# Side-chain swaps in a nanobody against a bacterial S4 domain protein

The target was a bacterial RNA-binding S4 domain-containing protein, possibly only one domain of it, and the binder was a nanobody of 119 residues.

Target sequence: MKNKTRLDKLVVDLGIARSLERARALIMEGRIFVRGQRVDKAGSMVSPDEEILVKGADIPYVSRGGVKLEKAMEEFKIRAEGKTAIDVGASTGGFTDCLLKRGAERVYAVDVGYGQLDWSLRNDSRVINLEEKNIRYLKKEDIPKEADLAVIDVSFISLTKVIPKVMELLKSSGVIIALIKPQFEVGKGEVGKGGIVKNSEKHRAVLLKIVEFSEKHNLSVKGITKSPIRGQKGNKEFFLYLSKSKHGLDPEVIFETIDKLILNN

Starting nanobody: QLQLVETGGGLVKPGGSLRLSCVVSGFTISNYEMAWVRQAPGKELEWVSSITPGGDRTYYEDSVKGRFTISTDNAKNTLYLQMSSLKPEDTAVYYCARMDHGDPPAYYWGQGTQVTVSS

The site on the target combined two aromatic residues, Phe156 and Phe184, with charged ones such as Arg64, Glu132 and Arg136. The starting nanobody met it with its framework and two binding loops, CDR2 and CDR3. Numbering is sequential along each chain and follows no antibody scheme. All structures and binding effects here were predicted, not measured in experiments.

## His101Tyr

Against the target, His101Tyr in CDR3 made for a worse predicted binder than the starting design. The histidine had rested against the target's Gln116. The variant could not be placed reliably, so any effect of the larger ring on that contact remained unknown.

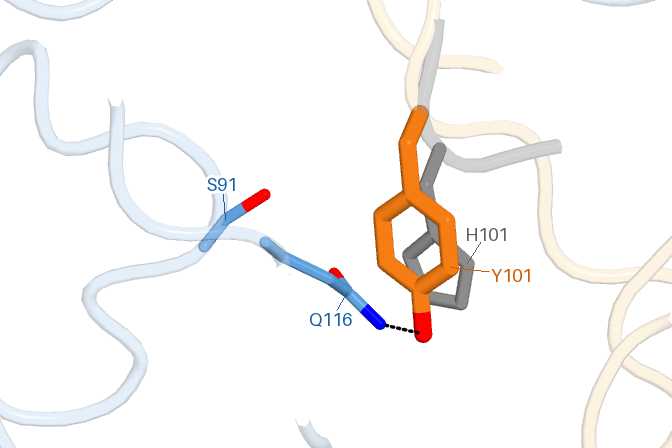
His101Tyr near the target's Ser91 and Gln116, with the old side chain gray, the new one orange and target residues blue. Only one of the repeated predictions is pictured each time, with dashes for its possible hydrogen bonds; only those that persist from model to model count as bonds in the text.

## Asp103Ser

Adding Asp103Ser to the starting design was expected to weaken binding. This CDR3 aspartate had touched the target's Ser63 and held its Arg64 through hydrogen bonds and a salt bridge. The variant's placement was uncertain, but losing the negative charge was a plausible cause.

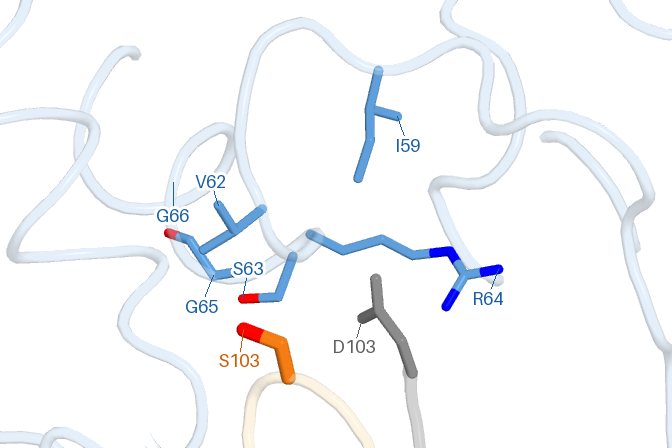
Asp103Ser laid onto the earlier design's pose, beside the target's Ser63 and Arg64.

## His101Gly

When His101Gly was introduced, the modelled complex was weaker than the starting one. No dependable structure emerged, though glycine has no side chain to meet the target's Gln116. Enlarging and removing the histidine had now both carried a cost.

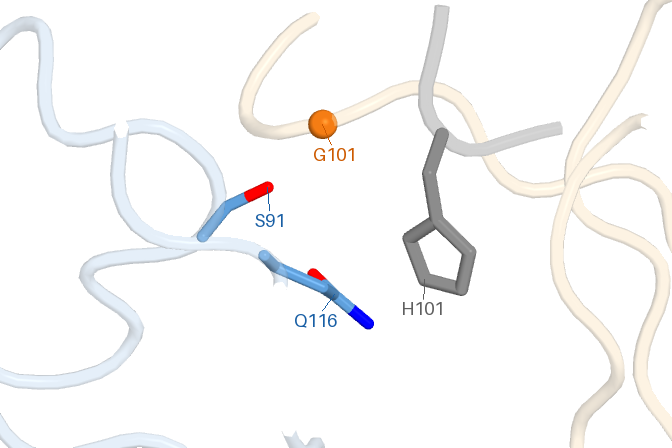
His101Gly with the target's Ser91 and Gln116.

## Tyr107Ser

Tyr107Ser in CDR3 gave a poorer predicted binder, and the starting design stayed ahead. The tyrosine had hydrogen-bonded to the target's Ser155 and Gln232 and lain against its Phe156 and Phe184. Serine was perhaps too short to reach those rings, although there was no reliable pose to confirm this.

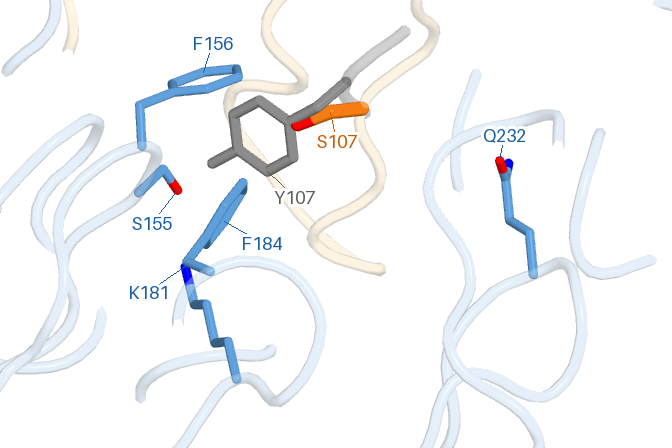
Tyr107Ser with the target's Ser155, Phe156 and Phe184.

## Tyr59Ile

Adding Tyr59Ile in CDR2 was predicted to tighten binding. Tyrosine had touched the target's Glu132, whereas isoleucine also reached its Val112, a natural partner for a branched, nonpolar side chain. Elsewhere, binder Trp47 gained contact with the same valine, and binder Glu46 formed a salt bridge with target Arg136. This variant became the best design so far.

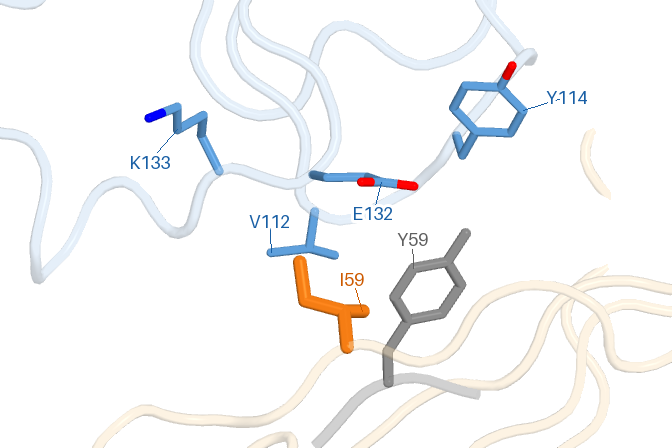
Tyr59Ile with the target's Val112 and Glu132.

## Pro105Tyr

When Pro105Tyr was introduced into the Ile59 design, the computed complex was far weaker. The proline had only grazed the target's Gln232, and the variant's position was unresolved, so contacts did not explain the loss. Proline's rigid ring may have helped shape CDR3.

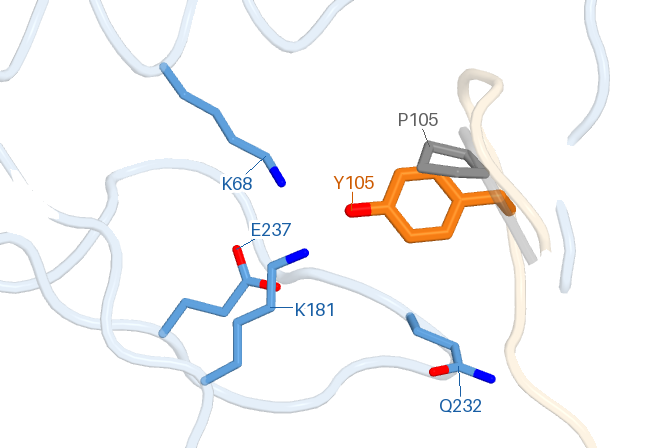
Pro105Tyr with the target's Lys181 and Gln232.

## Pro104Asp

Pro104Asp made for a worse predicted binder than the Ile59 design. Aspartate replaced the proline's packing against target Arg64 with a salt bridge. However, the binder's Gln39, Glu46 and Trp47 lost contacts with the target's Lys188, Arg136 and Val112, respectively, which may have outweighed the new charge pair.

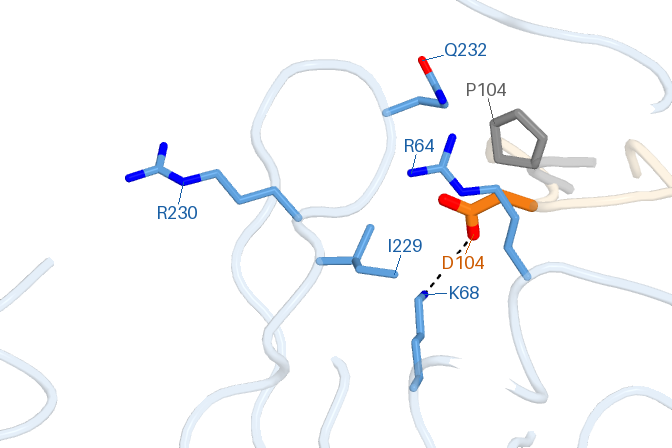
Pro104Asp with the target's Arg64 and Gln232.

## Tyr107Glu

Adding Tyr107Glu to the Ile59 design was expected to make binding tighter. Glutamate kept the hydrogen bond to target Ser155 and the contacts with both phenylalanines, while the backbone hydrogen bond moved from target Gln232 to Lys233. Unlike serine, it apparently offered enough length for packing as well as a polar tip.

Binder Leu45 also gained contact with target Phe156, and binder Glu44 with target Lys161, though Glu44 now lay near the like charge of target Glu185. The best design so far now carried Ile59 and Glu107.

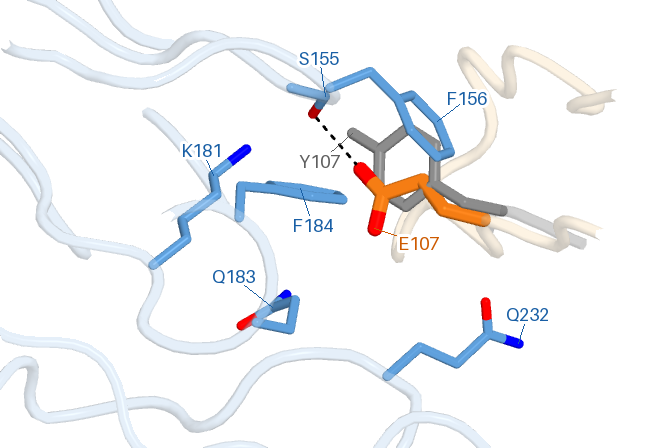
Tyr107Glu with the target's Ser155, Phe156 and Phe184.

## Ile59Tyr

When Ile59Tyr restored the original residue alongside Glu107, the modelled complex was far weaker. Tyrosine touched the target's Glu132 but not its Val112, and binder Glu44 lost its salt bridge to target Lys209. Comparisons in both directions thus favored isoleucine, which was kept.

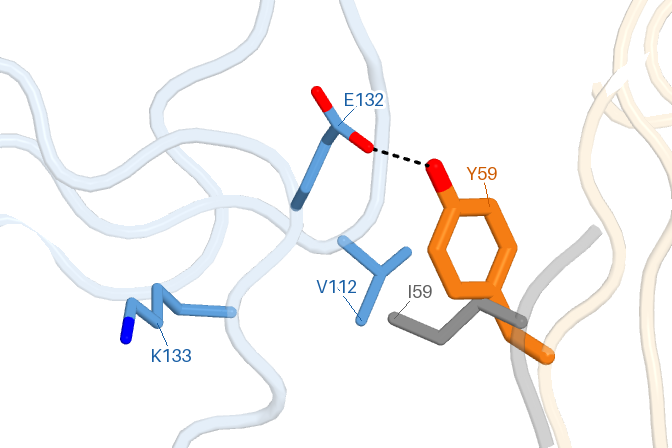
Ile59Tyr with the target's Val112 and Glu132.

## Pro104Asn

Pro104Asn made for a much worse predicted binder than the best design so far. Proline had lain against the target's Arg64 and Gln232, but asparagine found no lasting partner, and two framework salt bridges disappeared. As with aspartate, the distant losses suggested that proline helped set how the nanobody sat.

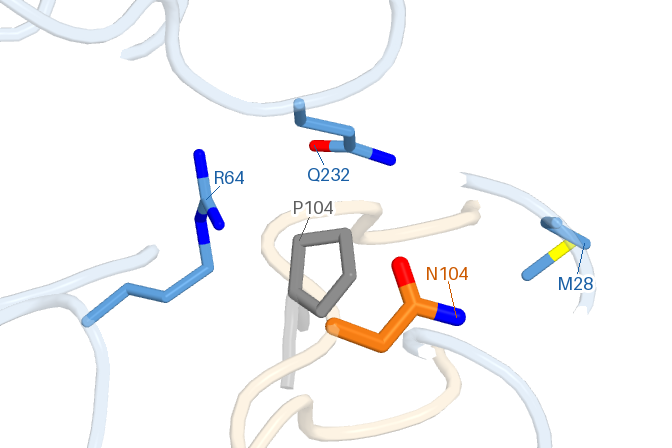
Pro104Asn with the target's Arg64 and Gln232.

## Thr52Val

Adding Thr52Val in CDR2 was predicted to weaken binding greatly. The swap replaced a hydroxyl with a methyl group, and both residues merely brushed the target's Tyr114. Binder Ile59 lost its contact with target Val112, but the local contacts did not account for so large a drop.

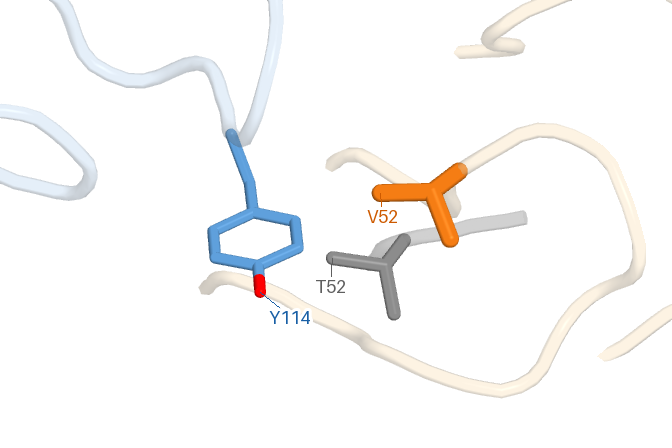
Thr52Val with the target's Tyr114.

## Arg57Lys

When Arg57Lys was introduced in CDR2, the computed complex was far weaker. Lysine preserved the salt bridge to target Glu132 and the packing against target Tyr114, but lost the hydrogen bond to that tyrosine. Binder Trp109 also parted from target Phe184. Arginine's broad guanidinium group probably served two partners better than lysine's single amine could.

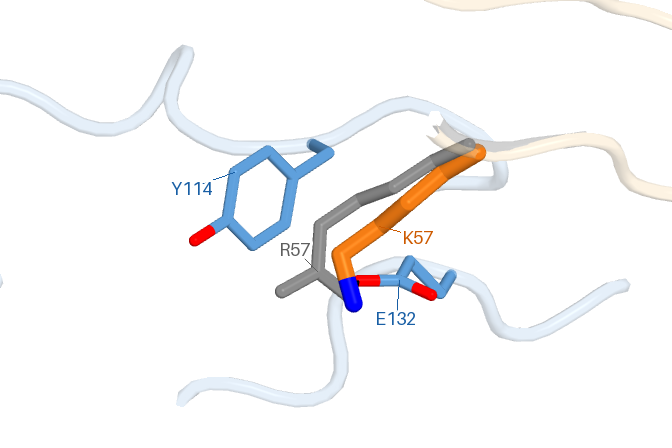
Arg57Lys with the target's Tyr114 and Glu132.

## Asp103Phe

Asp103Phe produced a far worse predicted binder, with no trustworthy placement on the target. Like serine, phenylalanine could not form the salt bridge to target Arg64, and its bulk may have added to the penalty.

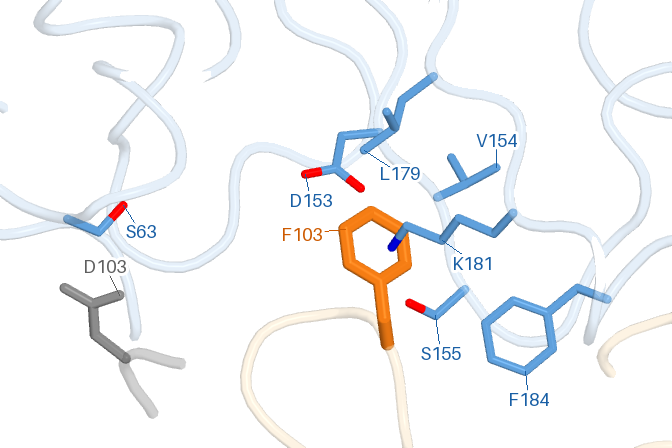
Asp103Phe laid onto the earlier design's pose, with the target's Ser63, Asp153 and Lys181.

## Met99Phe

Adding Met99Phe in CDR3 was expected to loosen binding. Both side chains met the target's Phe156, but binder Glu46 lost its salt bridge to target Arg136, and binder His101 its packing against target Ser91. Flexible methionine may have fitted more easily than a rigid ring.

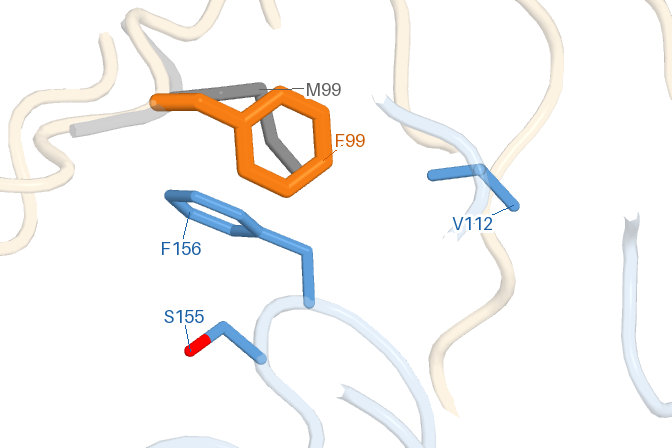
Met99Phe with the target's Val112, Ser155 and Phe156.

## His101Lys

When His101Lys was introduced, the modelled complex was weaker, and the Ile59 and Glu107 design remained the best so far. There, histidine touched the target's Gln116 and hydrogen-bonded to its Ser91. Lysine made no stable contact. Binder Glu33 gained a hydrogen bond to target Gln116, but binder Trp47 lost its backbone bond to target Phe156.

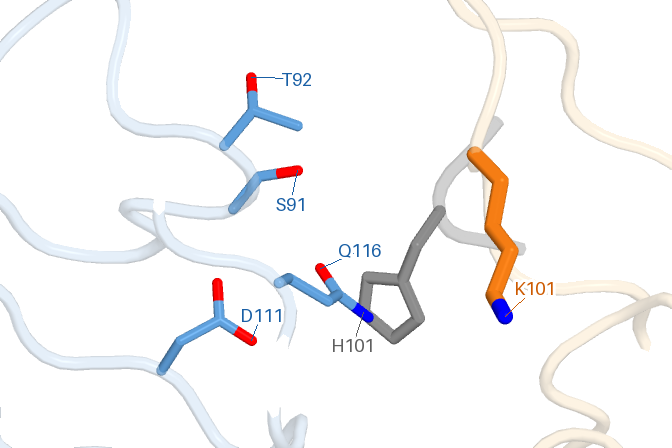
His101Lys with the target's Ser91, Asp111 and Gln116.

## Asp100Pro

Against the target, Asp100Pro in CDR3 made for a better predicted binder and was kept. Aspartate had lacked a consistent partner, whereas proline settled against the target's Ser155 and Phe156. Its nonpolar ring probably suited that surface and may have stiffened the loop. Binder Glu33 gained a hydrogen bond to target Gln116, while binder His101 gave up its contacts with target Ser91 and Gln116, which were evidently dispensable in this variant.

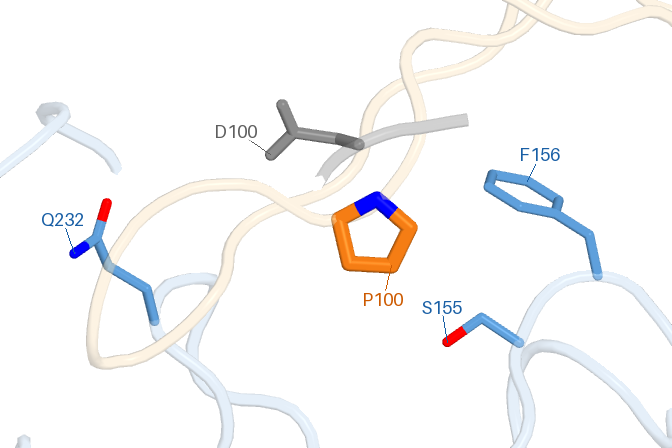
Asp100Pro with the target's Ser155, Phe156 and Gln232.

## Tyr59Ile, Asp100Pro and Tyr107Glu together

The best design overall carried these three swaps. It was predicted to bind far better than the start, with a confidently modelled interface.

Final nanobody: QLQLVETGGGLVKPGGSLRLSCVVSGFTISNYEMAWVRQAPGKELEWVSSITPGGDRTIYEDSVKGRFTISTDNAKNTLYLQMSSLKPEDTAVYYCARMPHGDPPAEYWGQGTQVTVSS

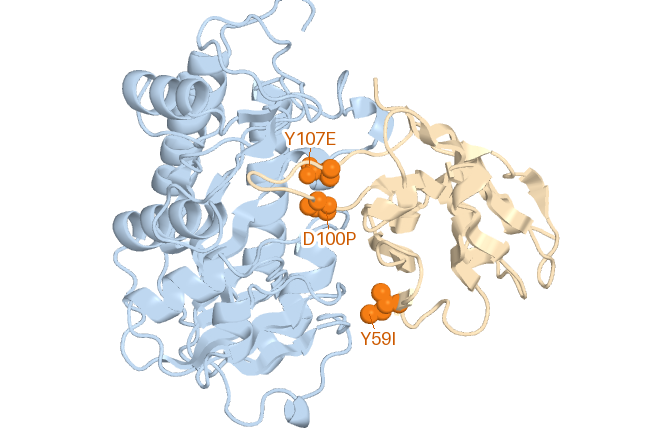
The final complex, with the target pale blue, the binder pale orange and the side chains changed by Tyr59Ile, Asp100Pro and Tyr107Glu as orange spheres.

The predictions favored a largely nonpolar enclosure for the target's Phe156, built from the binder's framework Val37, Leu45 and Trp109 and its CDR3 Ala97, Met99 and Pro100. At binder position 59, they preferred a branched hydrophobic side chain that reached target Val112. At 107, they preferred glutamate, which in the final design lay against both phenylalanines and hydrogen-bonded to target Gln183.

Around this core, the favored design paired charges: binder Arg57 with target Glu132, binder Asp103 with target Arg64, and binder Glu46 and Glu61 with target Arg136. The predictions argued against removing the charge at binder position 103, shortening 107 to serine, placing an aromatic ring at 59 or 99, or replacing His101, Pro104 or Pro105 with the residues tried. They also strongly favored keeping threonine at 52 and arginine at 57, even over substitutes as similar as valine and lysine.